The target is the small subunit of assimilatory nitrite reductase (NAD(P)H) from unclassified Candidatus Hydrogenedentes.

Target sequence: MQGKMIKAAKVSDFENRCVRSVRILGRHVAIIKNPDGSFRAMEGGCKHQNADLTTGKVSNGIVTCSWHGWQYDIESGACVQGGSASLRPYACRVEGDDILISLQPVDPDASSSSFVPFE

Starting binder sequence: DEFRRLAREASPDVAIAIRMFLEQRRRLRRSRRAGMDFWESLIALREEFPHDRIFLRFMRLFRREILQ

Computed backbone of the complex, before any changes:
């Protein structure tokens, strides 16, 4: 369940990039500009020890954590190598030039969350 | 300690912020960059809690204990 939202980034920060890592209350959050211009956010910290996944290598849509090599599918958040915990989405909306996200990841079991598994 | 007491007295959303600090307290104390990044989040979040006494006290305690 989402409560208060926090200003995490600006839309104008994505003029020349599609992904930005920010720190929200000490956690790494990845903010992603979709091809259609909409935004989404997801956990940017490795589920192992909260390493900044933006320092990892990306190949074929898979990010590899630079610390212990856990791997995640960037589109779904699924952990494909290492553990079983997935990168959870954050609630995300745009107000003018401000991109706002929830304080915590969305719990897909708690409500009709914006996270929808593919297939 | 006083951070934990504040978390118990806080509203749900404020308690979330304090508990996230408590999970990372050692790291935030050891790294000035991490402490300043967390502080910037608290400043941004203050717009949502402009009159919350617990949140404002948490911010003052954080600045004193973590940022010096």
């Amino acid at each position: 369940m989402q409560g208060k939202m926090i200003k995490a980034a600006k839309v104008s920060d994505f003029e020349n990039r599609c992904v930005r890592s920010v720190r929200i209350l000490g956690r790494h959050v990845a903010i992603i500009k979709n091809p259609d211009g909409s935004f989404r956010a997801m956990e940017g910290g490795c589920k192992h020890q909260n390493a900044d996944l933006t320092t990892g290598k990306v190949s074929n849509g898979i990010v590899t954590c630079s610390w212990h090599g856990w791997q995640y599918d960037i589109e779904s958040g699924a952990c494909v190598q290492g553990g079983s915990a997935s990168l959870r989405p954050y609630a995300c909306r745009v107000e003018g030039d401000d991109i706002l996200i929830s304080l915590q990841p969305v719990d897909p079991d708690a409500s009709s969350s914006s996270f929808v598994p593919f297939e | 300690d006083e951070f934990r007491r504040l978390a118990r007295e806080a509203s749900p959303d404020v308690a979330i912020a304090i508990r996230m600090f408590l999970e990372q307290r050692r790291r935030l104390r050891r790294s000035r960059r991490a402490g300043m990044d967390f502080w910037e989040s608290l400043i941004a979040l203050r717009e949502e809690f402009p009159h919350d006494r617990i949140f404002l006290r948490f911010m003052r305690l954080f600045r004193r204990e973590i940022l010096q």

All structures and outcomes here are computed, not measured by experiment.

## Candidate 1: E23D/R27L/F38E/E48D

In the binder's second helix, Glu23 forms a salt bridge with target Arg27, and the binder's own Arg27 hydrogen-bonds to the backbone of target Gly26. In the third helix, Phe38 rests on target Leu25 and Glu48 on target Lys4.

With all four replaced, affinity is estimated to be far below that of the starting design, which remains the current lead. No reliable binding mode emerges. Placing a charge against a leucine is a plausible cause, but the edits cannot be separated.

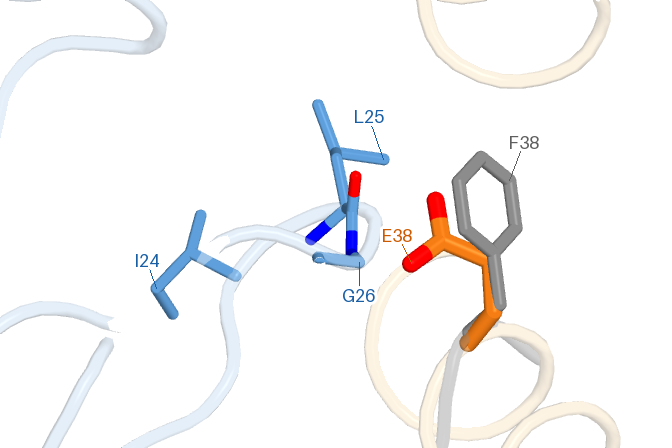
F38E, laid onto the earlier pose near target Ile24, Leu25 and Gly26, with the old side chain gray, the new one orange and target residues blue. These views use one predicted model apiece and draw its polar contacts as dashes; the text follows the consensus of the predictions, so the two can differ.

## Candidate 2: D37E/E48V

Both edits fall in the third helix, where Asp37 lies against target Arg23 in a salt bridge and Glu48 touches target Lys4.

Following D37E/E48V, the binder is predicted to bind more strongly, and this becomes the current lead. Glu37 keeps the salt bridge, and Val48 still meets Lys4. The longer acid may reach the arginine more comfortably, and valine may suit the lysine's hydrocarbon stem, though neither edit can claim the gain alone.

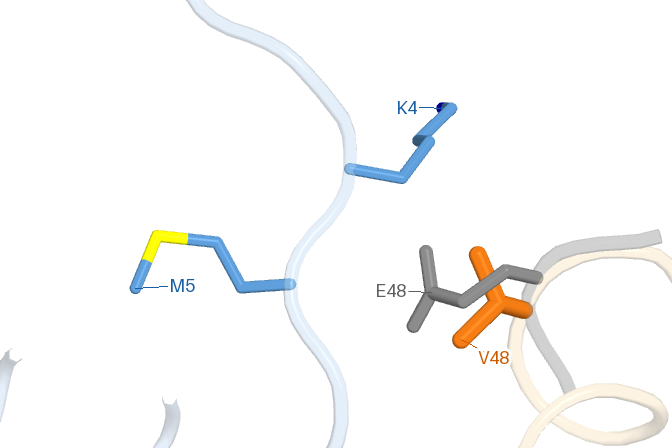
E48V beside target Lys4 and Met5.

## Candidate 3: F38R

This edit replaces the binder's Phe38, whose ring lies on target Leu25.

In its presence, modelled binding appears greatly diminished, and the lead stands. The binder no longer has a dependable placement. Leu25 probably needs a nonpolar partner here, and the target's nearby Arg27 may repel an added positive charge.

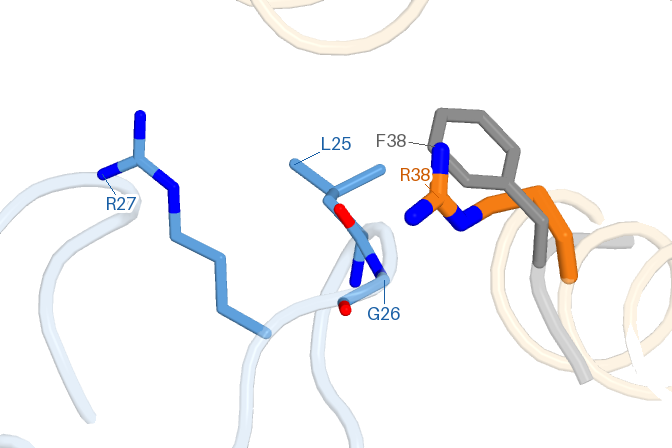
F38R, laid onto the earlier pose near target Leu25, Gly26 and Arg27.

## Candidate 4: M20W

Met20, in the binder's second helix, lies across target Leu25 and Arg27.

In a word, the prediction for M20W is worse, and by a wide margin, so methionine stays. Trp20 keeps both contacts and also reaches target Gln104 and Pro105. Touching more residues does not ensure a better fit: the rigid indole may be too bulky to let the helix sit well.

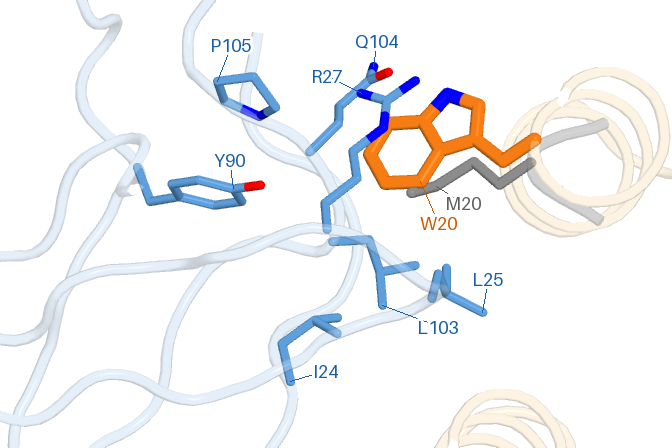
M20W among target residues including Leu25, Arg27, Gln104 and Pro105.

## Candidate 5: E47W/F49Y

The binder's Glu47, late in the third helix, forms a salt bridge with target Lys7. Phe49, in the following loop, leans on target Lys4.

The computed verdict is a severely impaired binder, and neither edit is kept. The model finds no convincing complex. Tryptophan cannot replace the charge pairing with Lys7, which may explain the loss, although the hydroxyl added at 49 could also contribute.

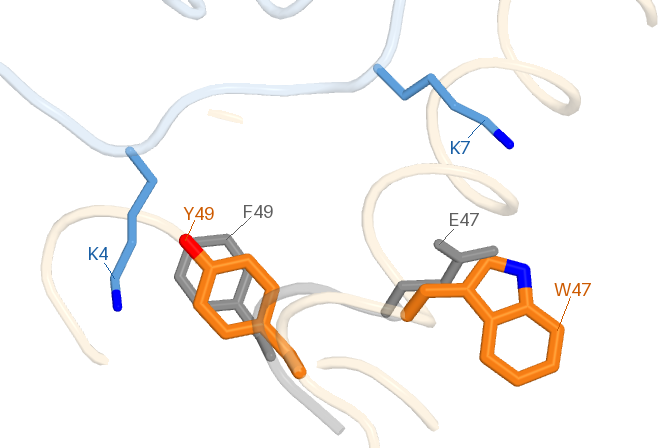
E47W/F49Y near target Lys4 and Lys7.

## Candidate 6: D13N

In the current lead, Asp13 of the second helix hydrogen-bonds to the backbone of target Lys4 and touches both that residue and target Leu103.

The D13N variant is dropped, with much weaker predicted binding. Asn13 retains only the Leu103 contact, and the binder's Arg27 loses its hydrogen bond to target Gly26. Since the two side chains are nearly the same size, the carboxylate seems to matter, perhaps as a stronger hydrogen-bond acceptor beside a positive residue.

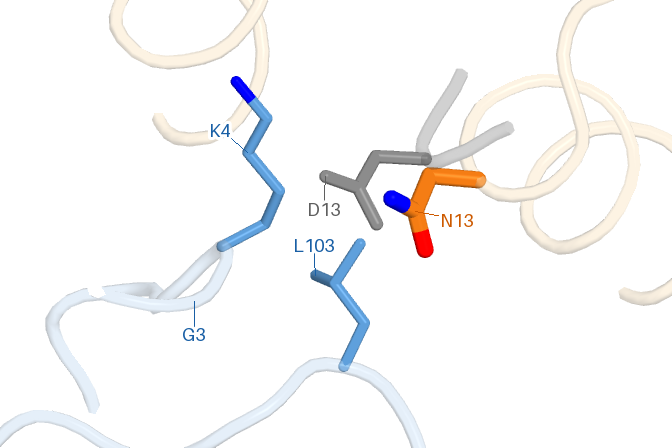
D13N beside target Gly3, Lys4 and Leu103.

## Candidate 7: Q24E/R27D

The binder's Gln24 hydrogen-bonds to the backbone of target Leu25 and touches Gly26. One turn along, binder Arg27 bonds to the Gly26 backbone while sitting near the like charge of target Arg23.

This variant's affinity is estimated to be far lower than that of the current lead, which is retained. Glu24 only touches Gly26, and Asp27 makes no lasting contact. Binder Ala17 also parts from target Leu25, and binder Glu37 loses its salt bridge to Arg23. Carboxylates cannot donate hydrogen bonds to backbone carbonyls, which likely outweighs any relief of charge repulsion.

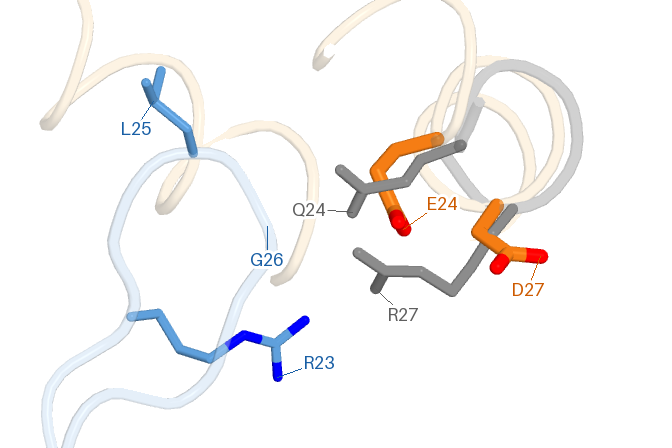
Q24E/R27D near target Arg23, Leu25 and Gly26.

## Candidate 8: D13E/S41D/A44R/L67M

Binder Asp13 bonds to the backbone of target Lys4 and touches Leu103. In the third helix, Ser41 sits against target Leu25 and bonds to its backbone, while Ala44 rests on target Ile6. Leu67, in the fourth helix, has no steady partner on the target.

After these edits, the binder is expected to bind far more weakly, and none is adopted. Glu13 and Asp41 preserve their backbone bonds, but Glu13 leaves Leu103, Arg44 merely grazes the target, and Met67 stays clear. The binder's Ala17 and Arg27 lose their holds on target Leu25 and Gly26. Pressing Asp41 against nonpolar Ile24 and Leu25 of the target may be costly, though no single edit is isolated.

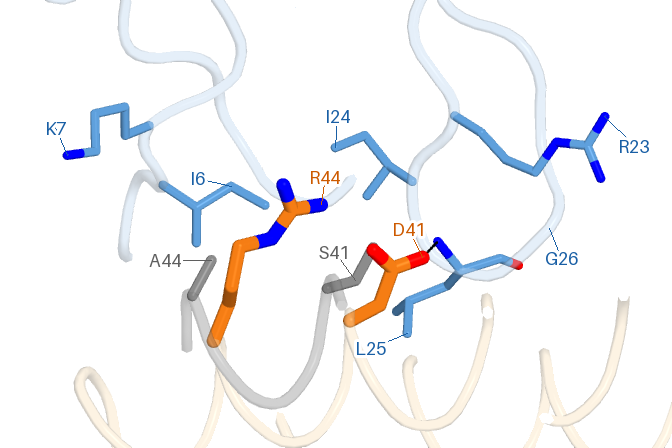
S41D/A44R near target Ile6, Lys7, Arg23, Ile24 and Leu25.

## Candidate 9: A17L/E23L/F38M/V48I

The binder's Ala17 and Phe38 both touch target Leu25, its Glu23 pairs with target Arg27, and its Val48 meets target Lys4.

With these edits, computed binding appears sharply diminished, leaving the lead unchanged. No trustworthy arrangement is found. All four new residues are hydrophobic, but they remove a salt bridge and an aromatic ring and may crowd Leu25, any of which could be responsible.

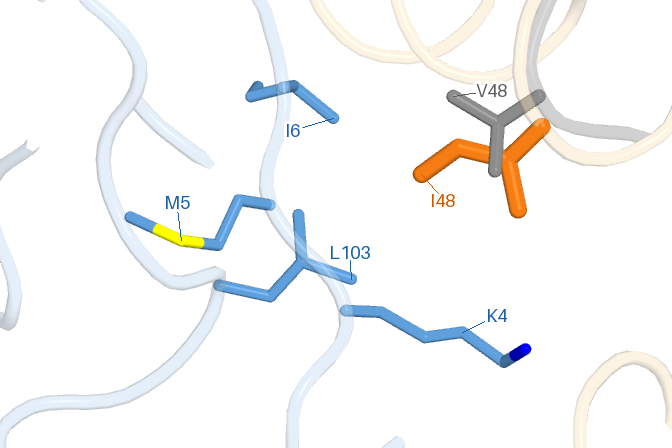
V48I near target Lys4, Met5, Ile6 and Leu103.

## Candidate 10: R4E/A17P/E40R/V48E

Binder Arg4, in the first helix, and Glu40, in the third, make no steady contact. Ala17 touches target Leu25, and Val48 touches target Lys4.

The prediction is best summed up as neutral, so the lead stays. Glu4 and Arg40 remain unengaged, Pro17 meets Leu25, and Glu48 lies on Lys4 and hydrogen-bonds to it through its own backbone. Binder Ile16 gains contact with target Leu103, while Asp13 loses its bond to Lys4. These gains and losses may cancel.

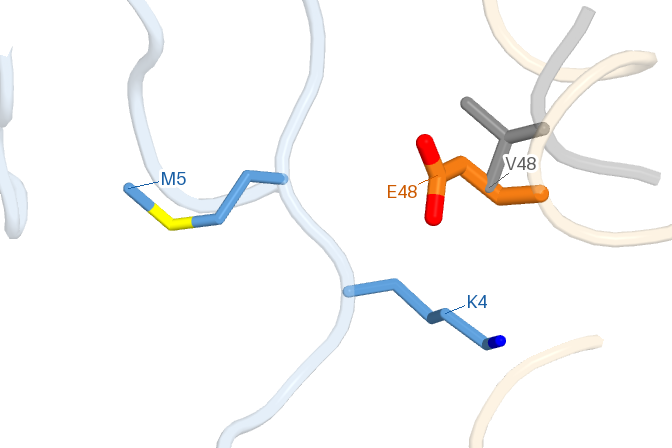
V48E beside target Lys4 and Met5.

## Candidate 11: M20I

This edit changes the binder's Met20, which spans target Leu25 and Arg27.

The predicted verdict is an improved binder, and it becomes the current lead. Ile20 touches the same two residues, while binder Ala17 loses contact with Leu25, so the contacts alone do not explain the gain. Considered alongside M20W, the result suggests that a compact, less flexible aliphatic side chain fits this spot best.

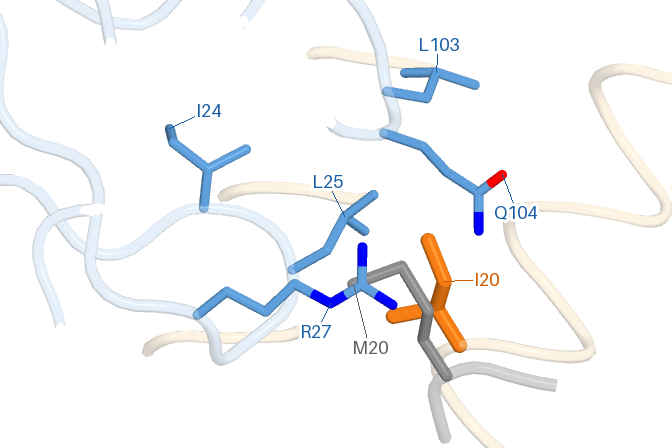
M20I among target Ile24, Leu25, Arg27, Leu103 and Gln104.

## Candidate 12: A17P

In the current lead, Ala17 of the second helix has no consistent contact with the target.

The A17P variant is predicted to bind much worse and is set aside. Pro17 reaches target Leu25, but the binder shifts and its Glu47 loses the salt bridge to target Lys7. Proline may alter the helix geometry, yet it was tolerated in candidate 10, so its cost seems to depend on the surrounding sequence.

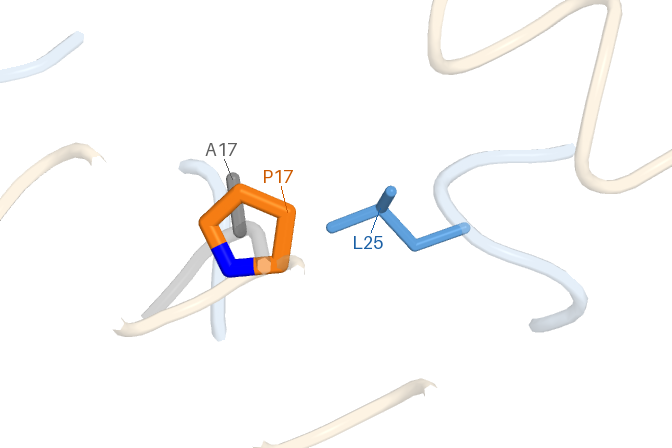
A17P beside target Leu25.

## Candidate 13: E37Q/S41L

Binder Glu37 only brushes target Arg23 in the current lead. Ser41 nestles against target Leu25 and hydrogen-bonds to its backbone.

Affinity is estimated to fall far below that of the lead, and both edits are discarded. The complex cannot be modelled with confidence. Leucine lacks serine's hydroxyl and needs more room, making it a likely cause, although losing the negative charge near Arg23 may also matter.

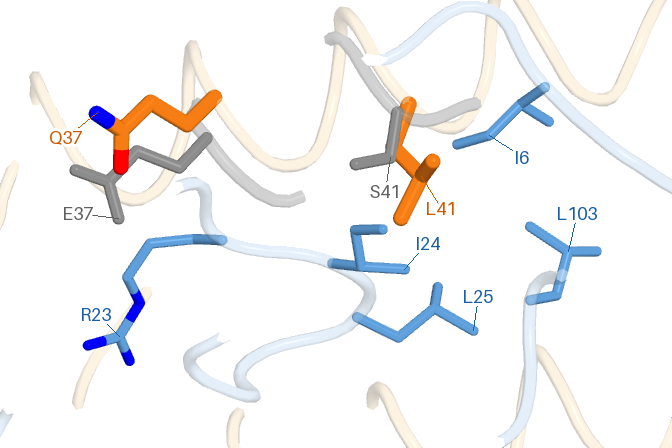
E37Q/S41L near target Ile6, Arg23, Ile24 and Leu25.

## Candidate 14: L42F/L45H/E47P/F49A

In the binder's third helix, Leu42 lightly touches target Leu25, Leu45 contacts target Ile6, Leu25 and Leu103, and Glu47 pairs with target Lys7. Binder Phe49 lies on target Lys4.

Following these edits, predicted binding is far weaker, and the lead holds. No credible docking remains. A polar histidine facing a hydrophobic patch, a proline in place of a salt-bridging helix residue and the loss of the ring at 49 are all plausible causes.

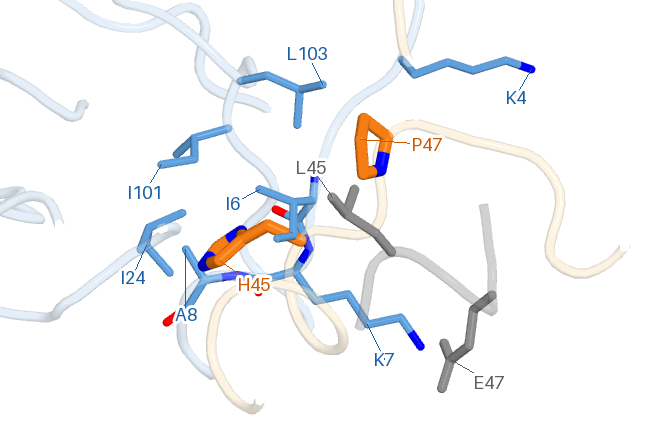
L45H/E47P, laid onto the earlier pose near target Lys4, Ile6, Lys7 and Leu103.

## Candidate 15: R5E

The binder's Arg5, in the first helix, has no regular contact with the target.

With the charge reversed, modelled binding appears essentially unaffected, and the edit is not carried forward. Glu5 makes no steady contact either, so the position is probably too remote to matter.

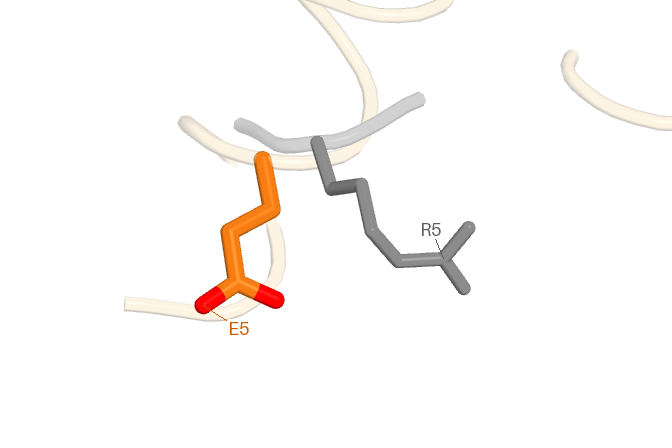
R5E, with no target residue close enough to be drawn.

## Candidate 16: D13L/E23Y

Both edits replace acids in the binder's second helix: Asp13 touches target Lys4, and Glu23 forms a salt bridge with target Arg27.

In short, the predicted result is much worse, and the lead is kept. The binder finds no well-defined position. Two basic target residues lose their acidic neighbors, and D13N has already suggested that removing just the charge at 13 can be costly.

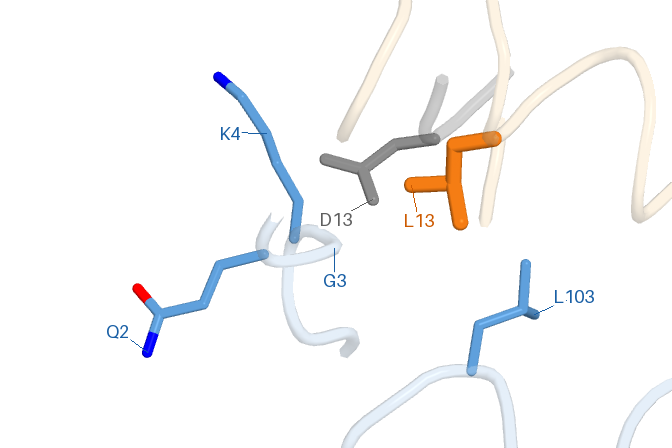
D13L near target Gln2, Gly3, Lys4 and Leu103.

## Candidate 17: A17P/R26G/A44K/I54V

Binder Ala44 rests on target Ile6. Ala17 and Arg26 in the second helix, and Ile54 in the fourth, have no steady target contacts.

The computed verdict is an improved binder, and all four edits enter the current lead. Pro17 meets target Leu25, while Gly26 and Val54 of the binder remain out of contact. Lys44 keeps the Ile6 contact and adds a hydrogen bond to the backbone of target Lys7. Its hydrocarbon stem and polar tip may thus both be useful, perhaps steadying the binder enough to accommodate proline, but Lys44 is not tested alone.

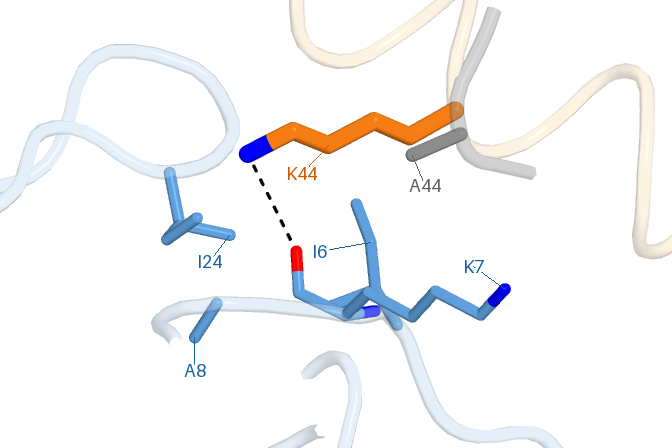
A44K near target Ile6, Lys7, Ala8 and Ile24.

## Candidate 18: I20V/R27L/F38Y/L45F

Binder Ile20 touches target Leu25 and Arg27, and binder Arg27 bonds to the backbone of target Gly26 near the like-charged Arg23. Binder Phe38 covers Leu25, and Leu45 meets target Ile6, Leu25 and Leu103.

This variant brings no clear gain or loss in predicted binding, so the lead is unchanged. Val20, Tyr38 and Phe45 keep their predecessors' partners, while Leu27 disengages. Binder Asp13 gains target Leu103 and Val48 gains Ile6, but Gln24 stops touching Gly26, and Lys44 trades its Ile6 and Lys7 contacts for Ile24. Preserving the nonpolar contacts seems to make these rearrangements tolerable.

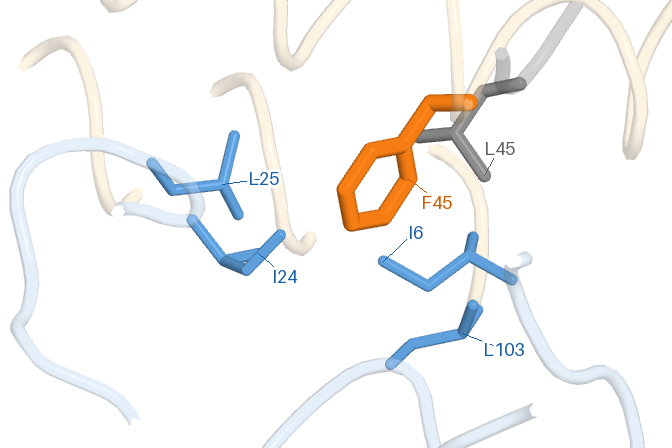
L45F among target Ile6, Ile24, Leu25 and Leu103.

## The final design

Candidate 17 is the best design overall. It carries A17P/M20I/R26G/D37E/A44K/E48V/I54V, has a confidently modelled interface and is predicted to bind far better than the starting design.

Final binder sequence: DEFRRLAREASPDVAIPIRIFLEQRGRLRRSRRAGMEFWESLIKLREVFPHDRVFLRFMRLFRREILQ

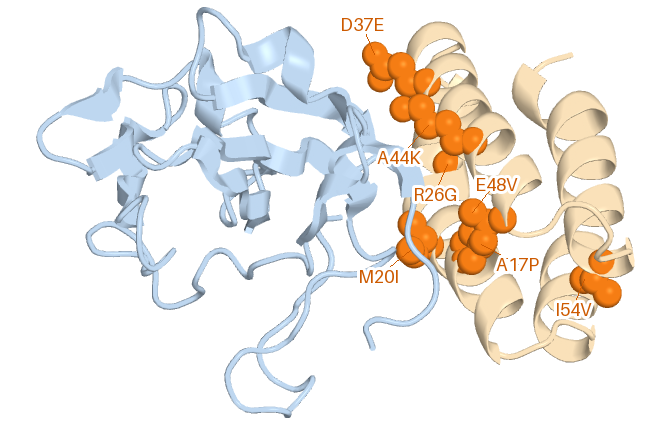
The final complex, with the target pale blue, the binder pale orange and side chains that differ from the start as orange spheres.

The predictions favor nonpolar cover for target Leu25, Ile6 and Leu103. On the binder, this means a compact aliphatic residue at 20, an aromatic ring at 38 and a hydrophobic residue at 45, supported by Ile16 and, in this sequence context, Pro17. Around that patch, binder Gln24 and the small Ser41 hydrogen-bond to the Leu25 backbone. Lys44 and Arg27 add further backbone bonds, though candidate 18 suggests these can be traded away.

At the rim, the predictions favor acids facing the target's basic residues: Asp13 by Lys4, Glu23 by Arg27, Glu37 by Arg23 and Glu47 by Lys7. Only Asp13 is supported by a single edit. Binder Val48 and Phe49 complete the contact with Lys4.

The clearest things to avoid are tryptophan at 20, arginine at 38, loss of the carboxylate at 13, and proline at 17 introduced on its own. Combined edits also argue, less directly, against larger residues at 41, polar residues at 45, acids at 24, 27 and 38, and removal of the rim's salt bridges.